Antibody substitutions against a DUF3572 family protein

The target is a DUF3572 family protein from Pseudomonadota, or possibly one domain of it. The site spans helical surfaces, an adjoining loop and an acidic C-terminal tail. The binder is an antibody Fv. All structures and outcomes here are computed, and none has been confirmed by experiment.

Target sequence: MTMTREDVIGVIGPADDVLVAEIVATGATPEELAEAWAWLNADEALLNEGRPLPAPRVAALAELLRPEEDEEA

Starting antibody: VH: EVQLVESGGGLVQPGGSLRLSCAASGFTISSSNIHWVRQAPGKGLEWVGLISPFLRITIYDPKFQDRATISADNSKNTAYLQMNSLRAEDTAVYYCARIRFRRRNYWGQGTLVTVSS VL: DIQMTQSPSSLSASVGDRVTITCRASRDIFKLLNWYQQKPGKAPKVLIYYADYLAEGVPSRFSGSGSGTDYTLTISSLQPEDFATYYCLQSNLWPFTFGQGTKVEIK

Structure prediction before any mutation:
């Protein structure tokens, strides 16, 4: 089941078209994207609650959603 | 340029321990999932686990869970794999890698660990 | 764990041959499968992402296909530099698991 652009924007807010396309290409559901977004925005207390580890697609989405500051010259 | 360089391999006796390093350059490890993969001589590739410094999690293949620890030191831009209770079957080249969804993979050159009496 | 069964384990082929390598997963992996090429003494190199997306800089003679549990790597016209070992990797569930590899040798 493939997300639409509107599904992506509904979860993470405005994003550039390249990022949206990459997220859609993962084949993730809106629920998986929301989980990835939650992991990125969780504080230390939430991380320490013994929450189940994210599935691989969720972890991959979270990596996509982080800005790629590291690839600057 | 993105690079990963493993070090810390060598000869170890059975029952021993070692810590492998994965020094990164051209990117900050705090923003990437760093994987460890090994390959015994003449054998296939085997995933050991990963660390996600930005999600603050580590994930292991269960067969390594009780004797492996993956960690990172963001100030040194380095990830680590600690292996304890080493056995002959742990003899392998150990790679670290940045594996991202539909992106160029970056792999280190590997570091050889030999477990022999 | 998802078991990845790769076939064949080895094959001999001539330059110009069409080569087909398969991976079968023990359960649906939803196209979360990469193909890697590895030459002796080198780290693996990714060829195909997400079952059928060709990685940047990889020659178009390589292609991937499949869905569900059955996936295929095809080399349409084998070249001398393609003699290597090929691995699939599933990334649908932890732990990630590789197929056991397919060694492609010159006949």
């Amino acid at each position: 089941m493939t997300m639409t652009r509107e599904d992506v924007i509904g979860v993470i807010g405005p994003a550039d078209d390249v990022l949206v396309a990459e997220i859609v290409a993962t084949g993730a559901t809106p629920e998986e994207l929301a989980e990835a977004w939650a992991w990125l925005n969780a504080d230390e207390a939430l991380l320490n609650e013994g929450r189940p580890l994210p599935a691989p697609r969720v972890a991959a989405l979270a990596e996509l959603l982080r800005p790629e500051e590291d690839e600057e010259a | 340029e993105v690079q990963l360089v493993e070090s810390g391999g060598g000869l170890v006796q059975p029952g021993g321990s070692l810590r492998l390093s994965c020094a990164a350059s051209g990117f900050t490890i705090s923003s990437s999932n760093i994987h460890w993969v090994r390959q015994a001589p003449g054998k296939g590739l085997e995933w050991v686990g990963l660390i996600s410094p930005f999600l603050r999690i580590t994930i292991y293949d269960p067969k390594f869970q009780d004797r492996a620890t993956i960690s990172a030191d963001n100030s040194k831009n380095t990830a680590y794999l600690q292996m304890n209770s080493l056995r002959a079957e742990d003899t392998a080249v150990y790679y670290c890698a940045r594996i991202r969804f539909r992106r160029r993979n970056y792999w280190g050159q590997g570091t050889l660990v030999t477990v022999s009496s | 764990d998802i078991q990845m069964t790769q076939s064949p384990s080895s094959l001999s082929a001539s330059v110009g041959d069409r080569v087909t390598i398969t991976c079968r997963a023990s359960r649906d992996i939803f196209k979360l499968l990469n193909w890697y090429q590895q030459k002796p003494g080198k780290a693996p190199k990714v060829l195909i992402y997400y079952a059928d997306y060709l990685a940047e800089g990889v020659p178009s003679r390589f292609s991937g296909s499949g869905s569900g549990t059955d996936y295929t790597l095809t080399i349409s016209s084998l070249q001398p530099e393609d003699f290597a070992t090929y691995y699939c990797l599933q990334s649908n569930l932890w732990p990630f698991t590789f197929g056991q590899g397919t060694k492609v040798e010159i006949k």

Antibody residues are marked HC (heavy chain) or LC (light chain), and unmarked residues belong to the target. Numbering runs sequentially along each chain. Each variant is made from, and compared with, the best design so far, called the template.

1. LC S91V and LC W94Y both fall in CDR-L3. The serine only grazes P56, while the tryptophan lies against A55, P56 and A59 and hydrogen-bonds to the backbone of P54. Is the pair affinity-enhancing, affinity-reducing or affinity-neutral? Affinity-reducing, by prediction. The valine is just as peripheral, and the tyrosine keeps A55 and P56 but loses A59 and the hydrogen bond. Losing the indole's broad face and NH donor is a plausible cause, though the substitutions are not separated.

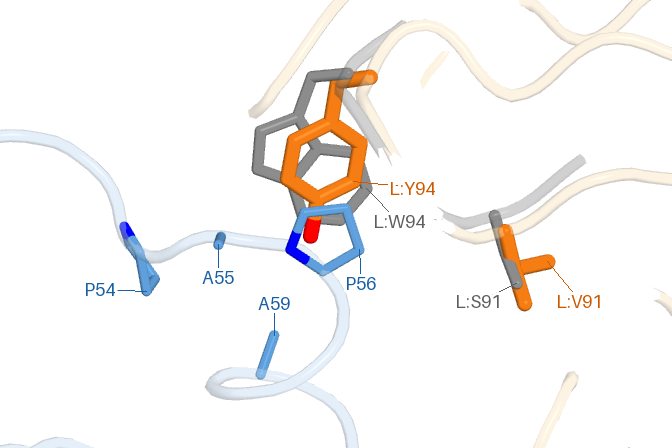
LC W94Y and LC S91V near target P54, A55, P56 and A59, with old side chains gray, new ones orange and target residues blue. Each close-up shows one of several predicted models, with close polar atoms joined by dashes; the discussion ignores those that don't recur across predictions.

2. HC I99K and HC R100P alter CDR-H3, where the isoleucine brushes E63 and the arginine rests against it. Does this variant bind less or more avidly than the template? Less avidly, in the model. The lysine meets E63 and forms salt bridges with E68 and E71, but the proline has no lasting contact. Contacts appear elsewhere with R57, A59 and L64, while CDR-H3 leaves A25 and T26. Proline may reshape the loop at a cost that the new charge pairs cannot repay.

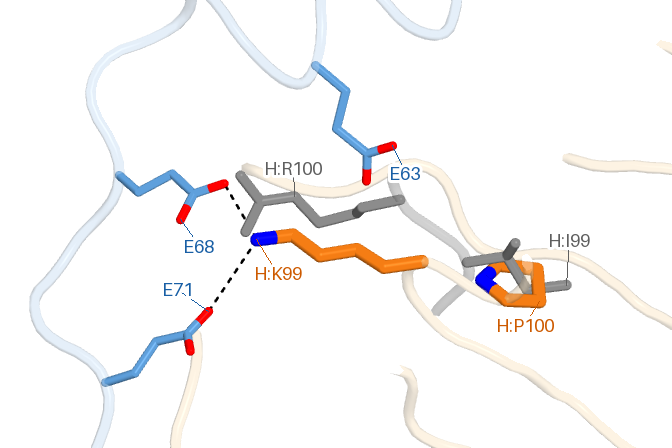
HC R100P and HC I99K near target E63, E68 and E71, with the old binder laid onto the new pose.

3. LC F96Y adds a hydroxyl to a CDR-L3 ring that sits against P56. What's the verdict? Neutral, with predicted binding about the same. Tyrosine makes the same contact, which suggests that the aromatic face is what suits the proline and that the hydroxyl adds little. The template keeps its phenylalanine.

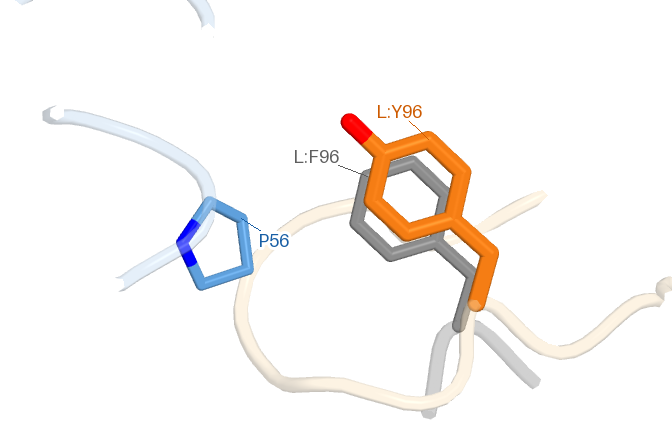
LC F96Y beside target P56.

4. HC S31H replaces a CDR-H1 serine that contacts R66 and hydrogen-bonds to D70. With it comes LC N92Y, at a CDR-L3 asparagine on the fringe of P56 and R57. How would you categorise the pair? It is predicted to reduce affinity. The histidine stays against R66 and hydrogen-bonds to R66 and E69 in place of D70, while the tyrosine remains on the fringe. These contacts do not explain the decline, and either substitution could be responsible.

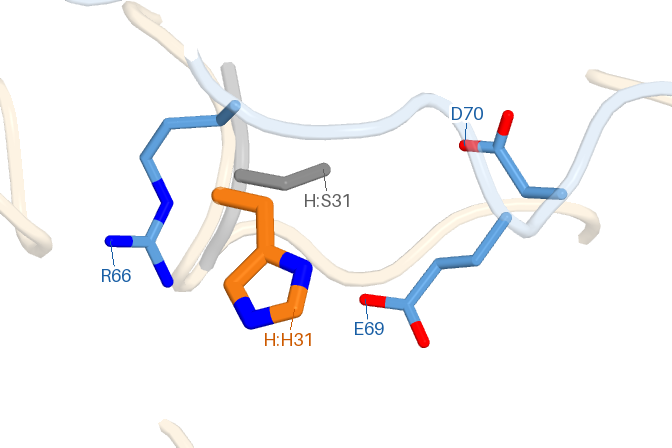
HC S31H with target R66, E69 and D70.

5. HC F54Y changes a CDR-H2 ring nestled among L40, A62, E63 and R66. It is paired with LC W94Y, at the tryptophan that spans P54, A55, P56 and A59. Is binding more avid or less? Less avid, the prediction says. HC Y54 keeps the same neighbours, but LC Y94 again gives up A59 and the bond to P54, and HC S31 no longer rests on R66. The repeat casts suspicion on LC W94Y, although a cost from the hydroxyl on HC Y54 cannot be excluded.

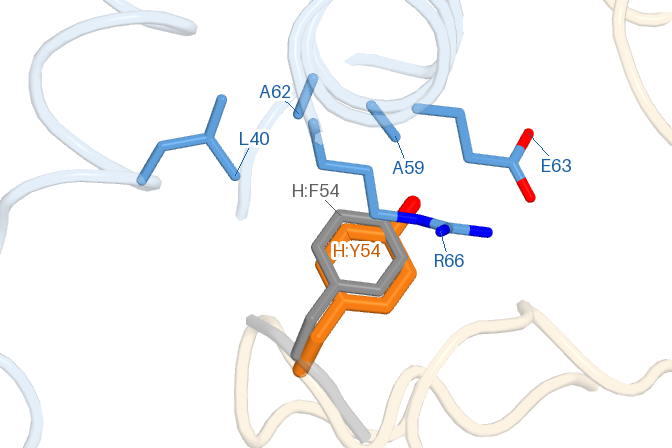
HC F54Y among target L40, A59, A62, E63 and R66.

6. LC S91D puts a negative charge in CDR-L3, where the serine scarcely reaches P56. What's the verdict on this one? Neutral: modelled binding is essentially unchanged. The aspartate hardly reaches P56 either, and a new salt bridge between HC R100 and E63 brings no clear benefit. This position seems to contribute little directly, and the template stays as it is.

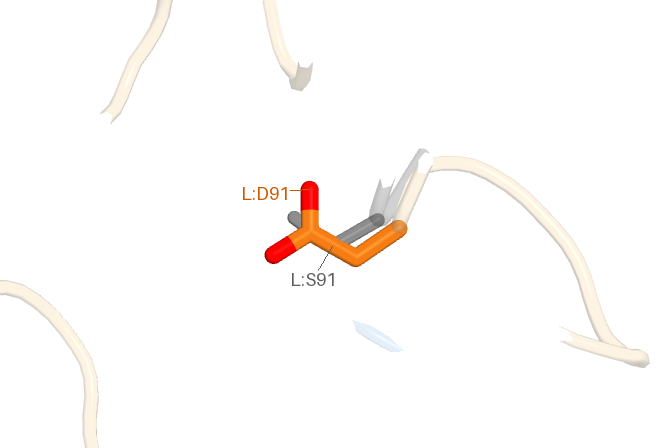
LC S91D, with no target residue close enough to be drawn.

7. HC I57S replaces a CDR-H2 isoleucine that fits against W39, L53 and P54. Does it enhance affinity, reduce it or leave it alone? It sharply reduces predicted affinity. The variant cannot be placed reliably on the target, so its contacts are unknown. The isoleucine's partners form a hydrophobic patch, and a small polar serine probably cannot cover it. As the only substitution here, it marks HC I57 as a likely anchor.

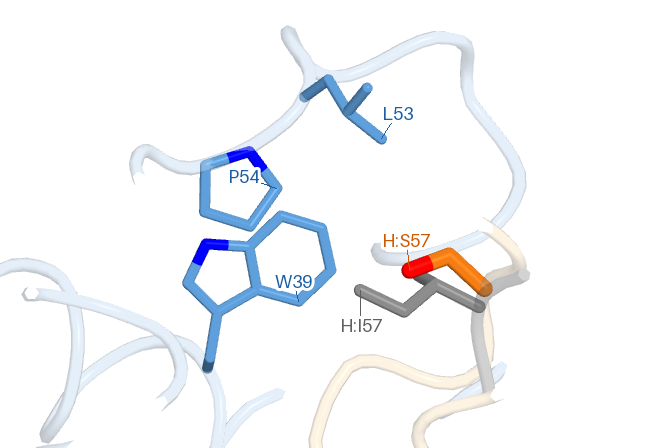
HC I57S with target W39, L53 and P54.

8. LC N92I changes the CDR-L3 asparagine that lightly touches P56 and R57. Would you expect less or more avid binding than the template's? Far less avid, as computed, and the binding orientation becomes uncertain. Such faint original contacts do not account for so large an effect. Asparagine may help shape the loop that presents LC W94, an idea also consistent with variant 4.

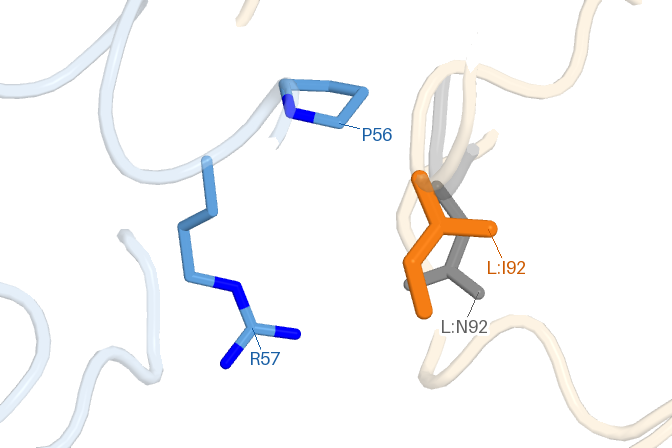
LC N92I near target P56 and R57, with the variant laid onto the earlier design's pose.

9. HC I59F enlarges a CDR-H2 side chain at the edge of L53 and P54. What's the verdict? Unfavourable, with weaker predicted binding and no dependable model of the complex. A hydrophobic neighbourhood does not guarantee room for a ring, and phenylalanine may crowd this edge of the patch, though that remains a guess.

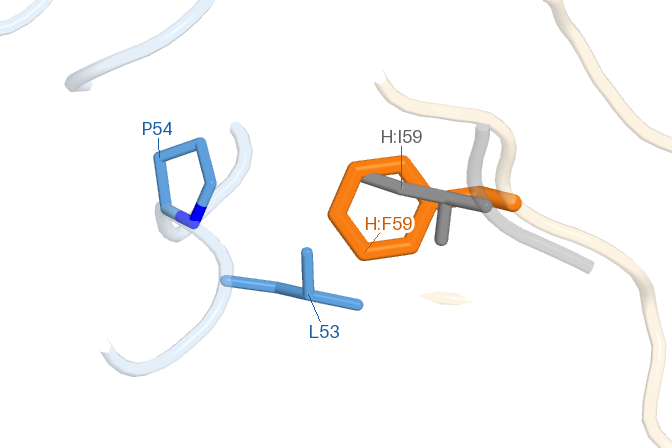
HC I59F beside target L53 and P54.

10. HC T28K introduces a positive charge in CDR-H1, where the threonine just brushes D70. Which category does it fall in? Affinity-neutral, by prediction. The lysine lies against E71 without forming a salt bridge, and HC R102 loses touch with A25. A charge that is merely near the acidic tail apparently earns little, and the substitution is not kept.

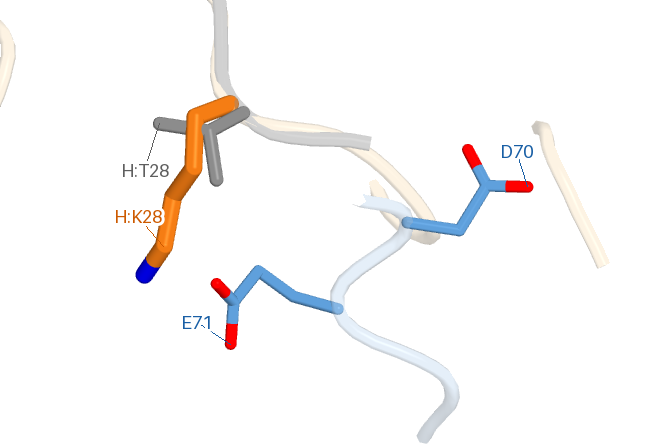
HC T28K near target D70 and E71.

11. HC N33V replaces a CDR-H1 asparagine that leans on E63 and hydrogen-bonds to it through both side chain and backbone. HC L55F replaces a CDR-H2 leucine lying against W39 and A62. Does the variant bind less or more avidly? Much less avidly, according to the prediction, which finds no trustworthy arrangement of the complex. Valine cannot make the side-chain hydrogen bond, and phenylalanine may be too bulky for the leucine's place, but this variant cannot show which matters.

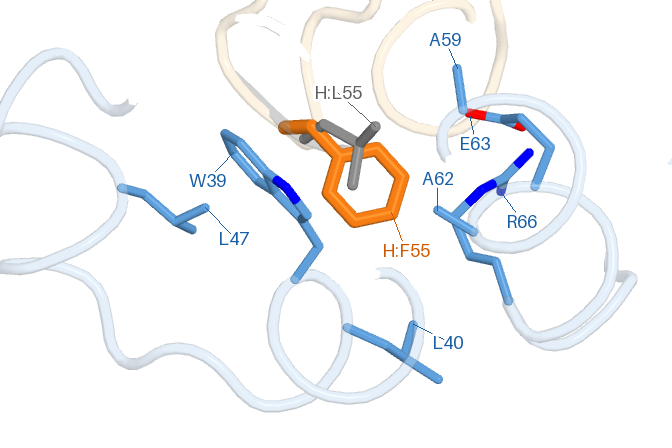
HC L55F among target W39, L40, L47, A59 and A62.

12. HC S32A trims a CDR-H1 serine that skims E63 and D70, and HC R98L replaces a CDR-H3 arginine with no persistent target contact. What's the verdict on the pair? Neutral, with computed binding much as before. The alanine still skims E63, and the leucine finds no partner. Neither original side chain appears to carry much in this template, which remains unchanged.

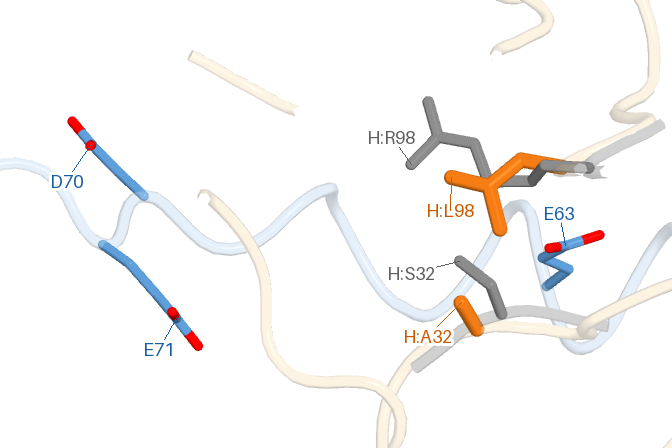
HC R98L and HC S32A near target E63, D70 and E71.

13. LC F30D exchanges a CDR-L1 phenylalanine, only marginally in contact with R57, for aspartate. Is it affinity-enhancing, affinity-reducing or affinity-neutral? Affinity-enhancing, by prediction. The aspartate forms a salt bridge with R57, while HC R102 lets go of A25. The gain probably comes from turning an underused hydrophobic ring into a charge partner for a basic residue on this largely acidic target. This variant becomes the template.

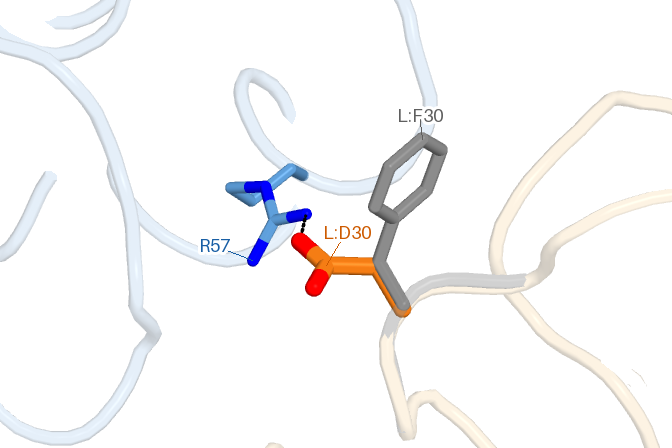
LC F30D beside target R57.

14. LC N92D puts an acid in place of the CDR-L3 asparagine bordering P56 and R57. LC W94Y accompanies it, replacing the tryptophan that bonds to P54 and covers A55, P56 and A59. Is binding less or more avid than the new template's? Less avid, in the model. The aspartate only grazes P56 and does not pair with R57. The tyrosine once more loses A59 and the hydrogen bond, although HC R102 regains A25. Every variant carrying LC W94Y so far has declined, but so has every one that replaces LC N92, so both remain suspects.

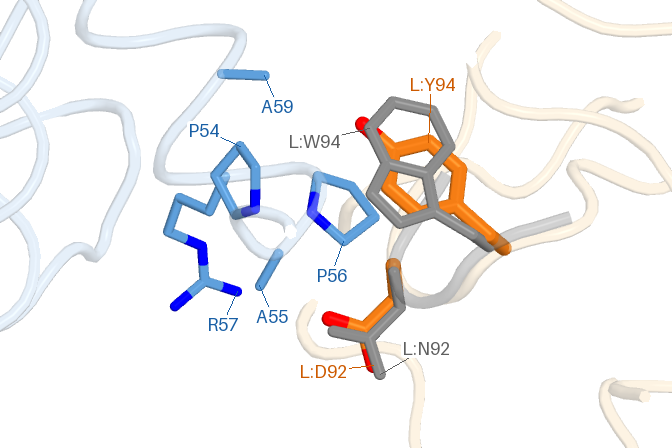
LC W94Y and LC N92D near target P54, A55, P56, R57 and A59.

15. HC L55S shortens the CDR-H2 leucine, which in this template contacts W39, A59 and A62. LC L32F enlarges a CDR-L1 leucine that barely reaches R57. What's the verdict? Strongly unfavourable, with much weaker predicted binding and no settled position on the target. Serine would leave a nonpolar hollow unfilled, which seems the likelier cause, though the added light-chain ring may contribute.

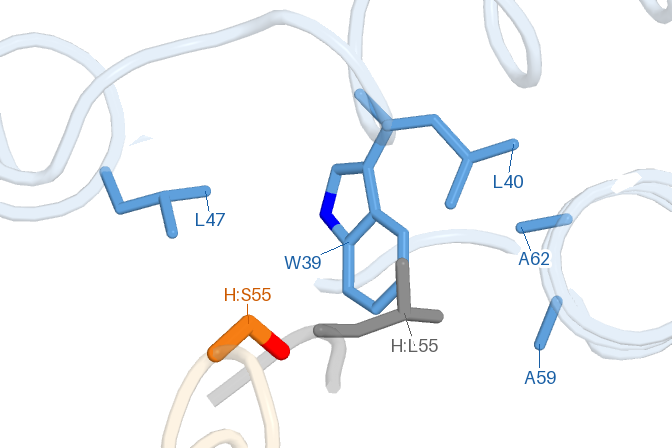
HC L55S among target W39, L40, L47, A59 and A62.

16. HC Y106R changes a CDR-H3 tyrosine that brushes E72, and LC L93E changes a CDR-L3 leucine that brushes P56. How should this pair be categorised? As affinity-neutral in the prediction. The arginine only just reaches A73, the glutamate remains at the margin of P56, and LC L32 settles against R57. Neither new charge makes a salt bridge, which may be why little changes. Neither is carried forward.

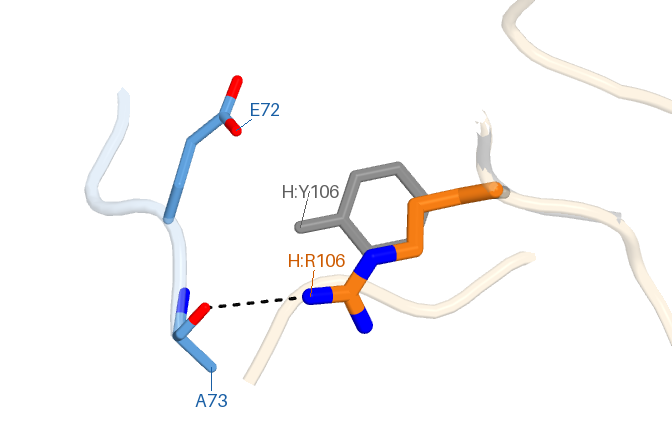
HC Y106R near target E72 and A73.

17. HC L55H replaces the CDR-H2 leucine seated on W39, A59 and A62. HC R100E reverses the charge of a CDR-H3 arginine that lies against E63 and now forms salt bridges with E69 and E72. Does this variant bind less or more avidly than the template? Far less avidly, as modelled. The histidine contacts W39 and L47 and hydrogen-bonds to the W39 backbone, but leaves both alanines. The glutamate rests on A60, close to the like charge of E63. HC N33 loses a hydrogen bond to E63, HC F54 loses its contact there, and HC R56 leaves L47, despite gains elsewhere at R57 and A60. Charge repulsion and a poorer hydrophobic fit could both be at work.

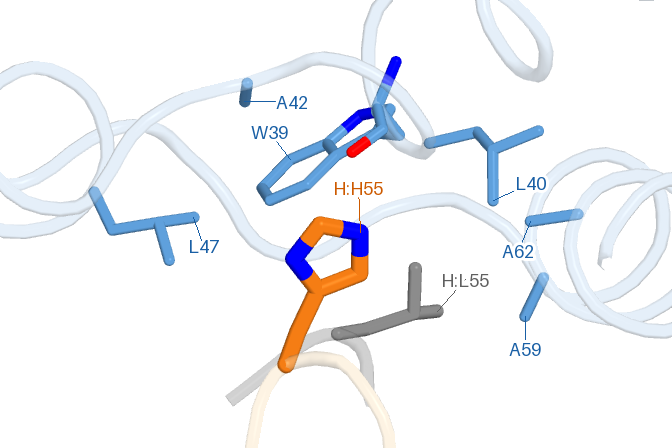
HC L55H among target W39, L40, A42, L47, A59 and A62.

18. HC N33I replaces the CDR-H1 asparagine that hydrogen-bonds to E63 through side chain and backbone. HC F101G removes a CDR-H3 ring that lies on A25 and T26. What's the verdict? Favourable: predicted binding improves. The isoleucine gives up the side-chain hydrogen bond but keeps the backbone one, and fits against both A59 and E63. The glycine makes no lasting contact. HC I59 closes onto L53, and HC R98 forms salt bridges with E63 and E68, while HC R100 loses E72. Better nonpolar packing and a more flexible CDR-H3 may both help, and neither substitution can take sole credit. The asparagine side chain thus looks dispensable, at least in this setting, which turns suspicion in variant 11 toward HC L55F. Both substitutions join the template.

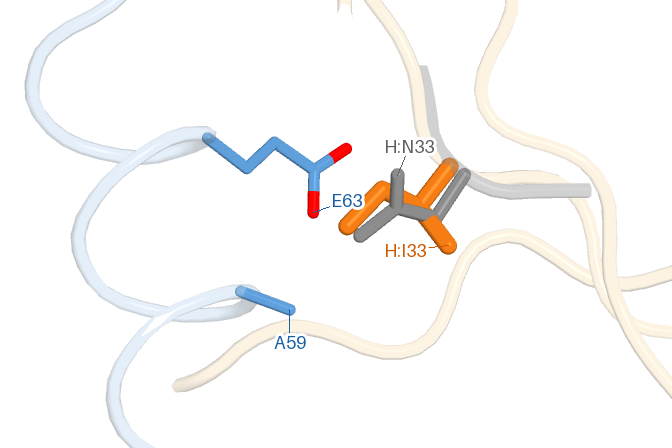
HC N33I beside target A59 and E63.

The best design overall is variant 18, which carries LC F30D, HC N33I and HC F101G. It is predicted to bind far better than the starting antibody, with moderate confidence in the modelled interface.

Final antibody: VH: EVQLVESGGGLVQPGGSLRLSCAASGFTISSSIIHWVRQAPGKGLEWVGLISPFLRITIYDPKFQDRATISADNSKNTAYLQMNSLRAEDTAVYYCARIRGRRRNYWGQGTLVTVSS VL: DIQMTQSPSSLSASVGDRVTITCRASRDIDKLLNWYQQKPGKAPKVLIYYADYLAEGVPSRFSGSGSGTDYTLTISSLQPEDFATYYCLQSNLWPFTFGQGTKVEIK

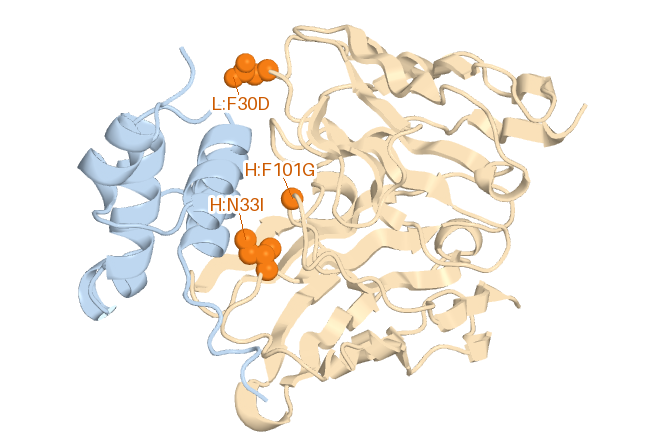
The whole final complex, with the target pale blue, the binder pale orange and side chains that differ from the start shown as orange spheres.

Against this target, the predictions favour a closely fitted hydrophobic core in CDR-H2. HC I57 covers W39, L53 and P54, HC L55 sits on W39, A59 and A62, and HC F54 lies among L40, A62, E63 and R66. The evidence is most direct for HC I57, since HC L55 and HC F54 are only changed alongside other residues. Nearby, the best design uses isoleucine at HC 33 for A59 and E63, together with glycine at HC 101. On the light chain, the predictions favour tryptophan at LC 94 for the P54 backbone and adjacent surface, and accept phenylalanine or tyrosine at LC 96 against P56.

Around that core, they favour charges with definite partners. The clearest case is aspartate at LC 30 facing R57. In the final model, HC R56 also pairs with E44, and HC R98, HC R100 and HC R104 engage the acidic stretch formed by E63, E68 and E71. Unpaired charges at the rim offer no clear predicted gain.

The predictions argue against a small polar residue at HC 57, a ring at HC 59 and isoleucine at LC 92, where asparagine is the safest choice despite its slight contact. On the weaker evidence of paired substitutions, they also discourage replacing HC L55 or LC W94, and putting proline or an acid at HC 100.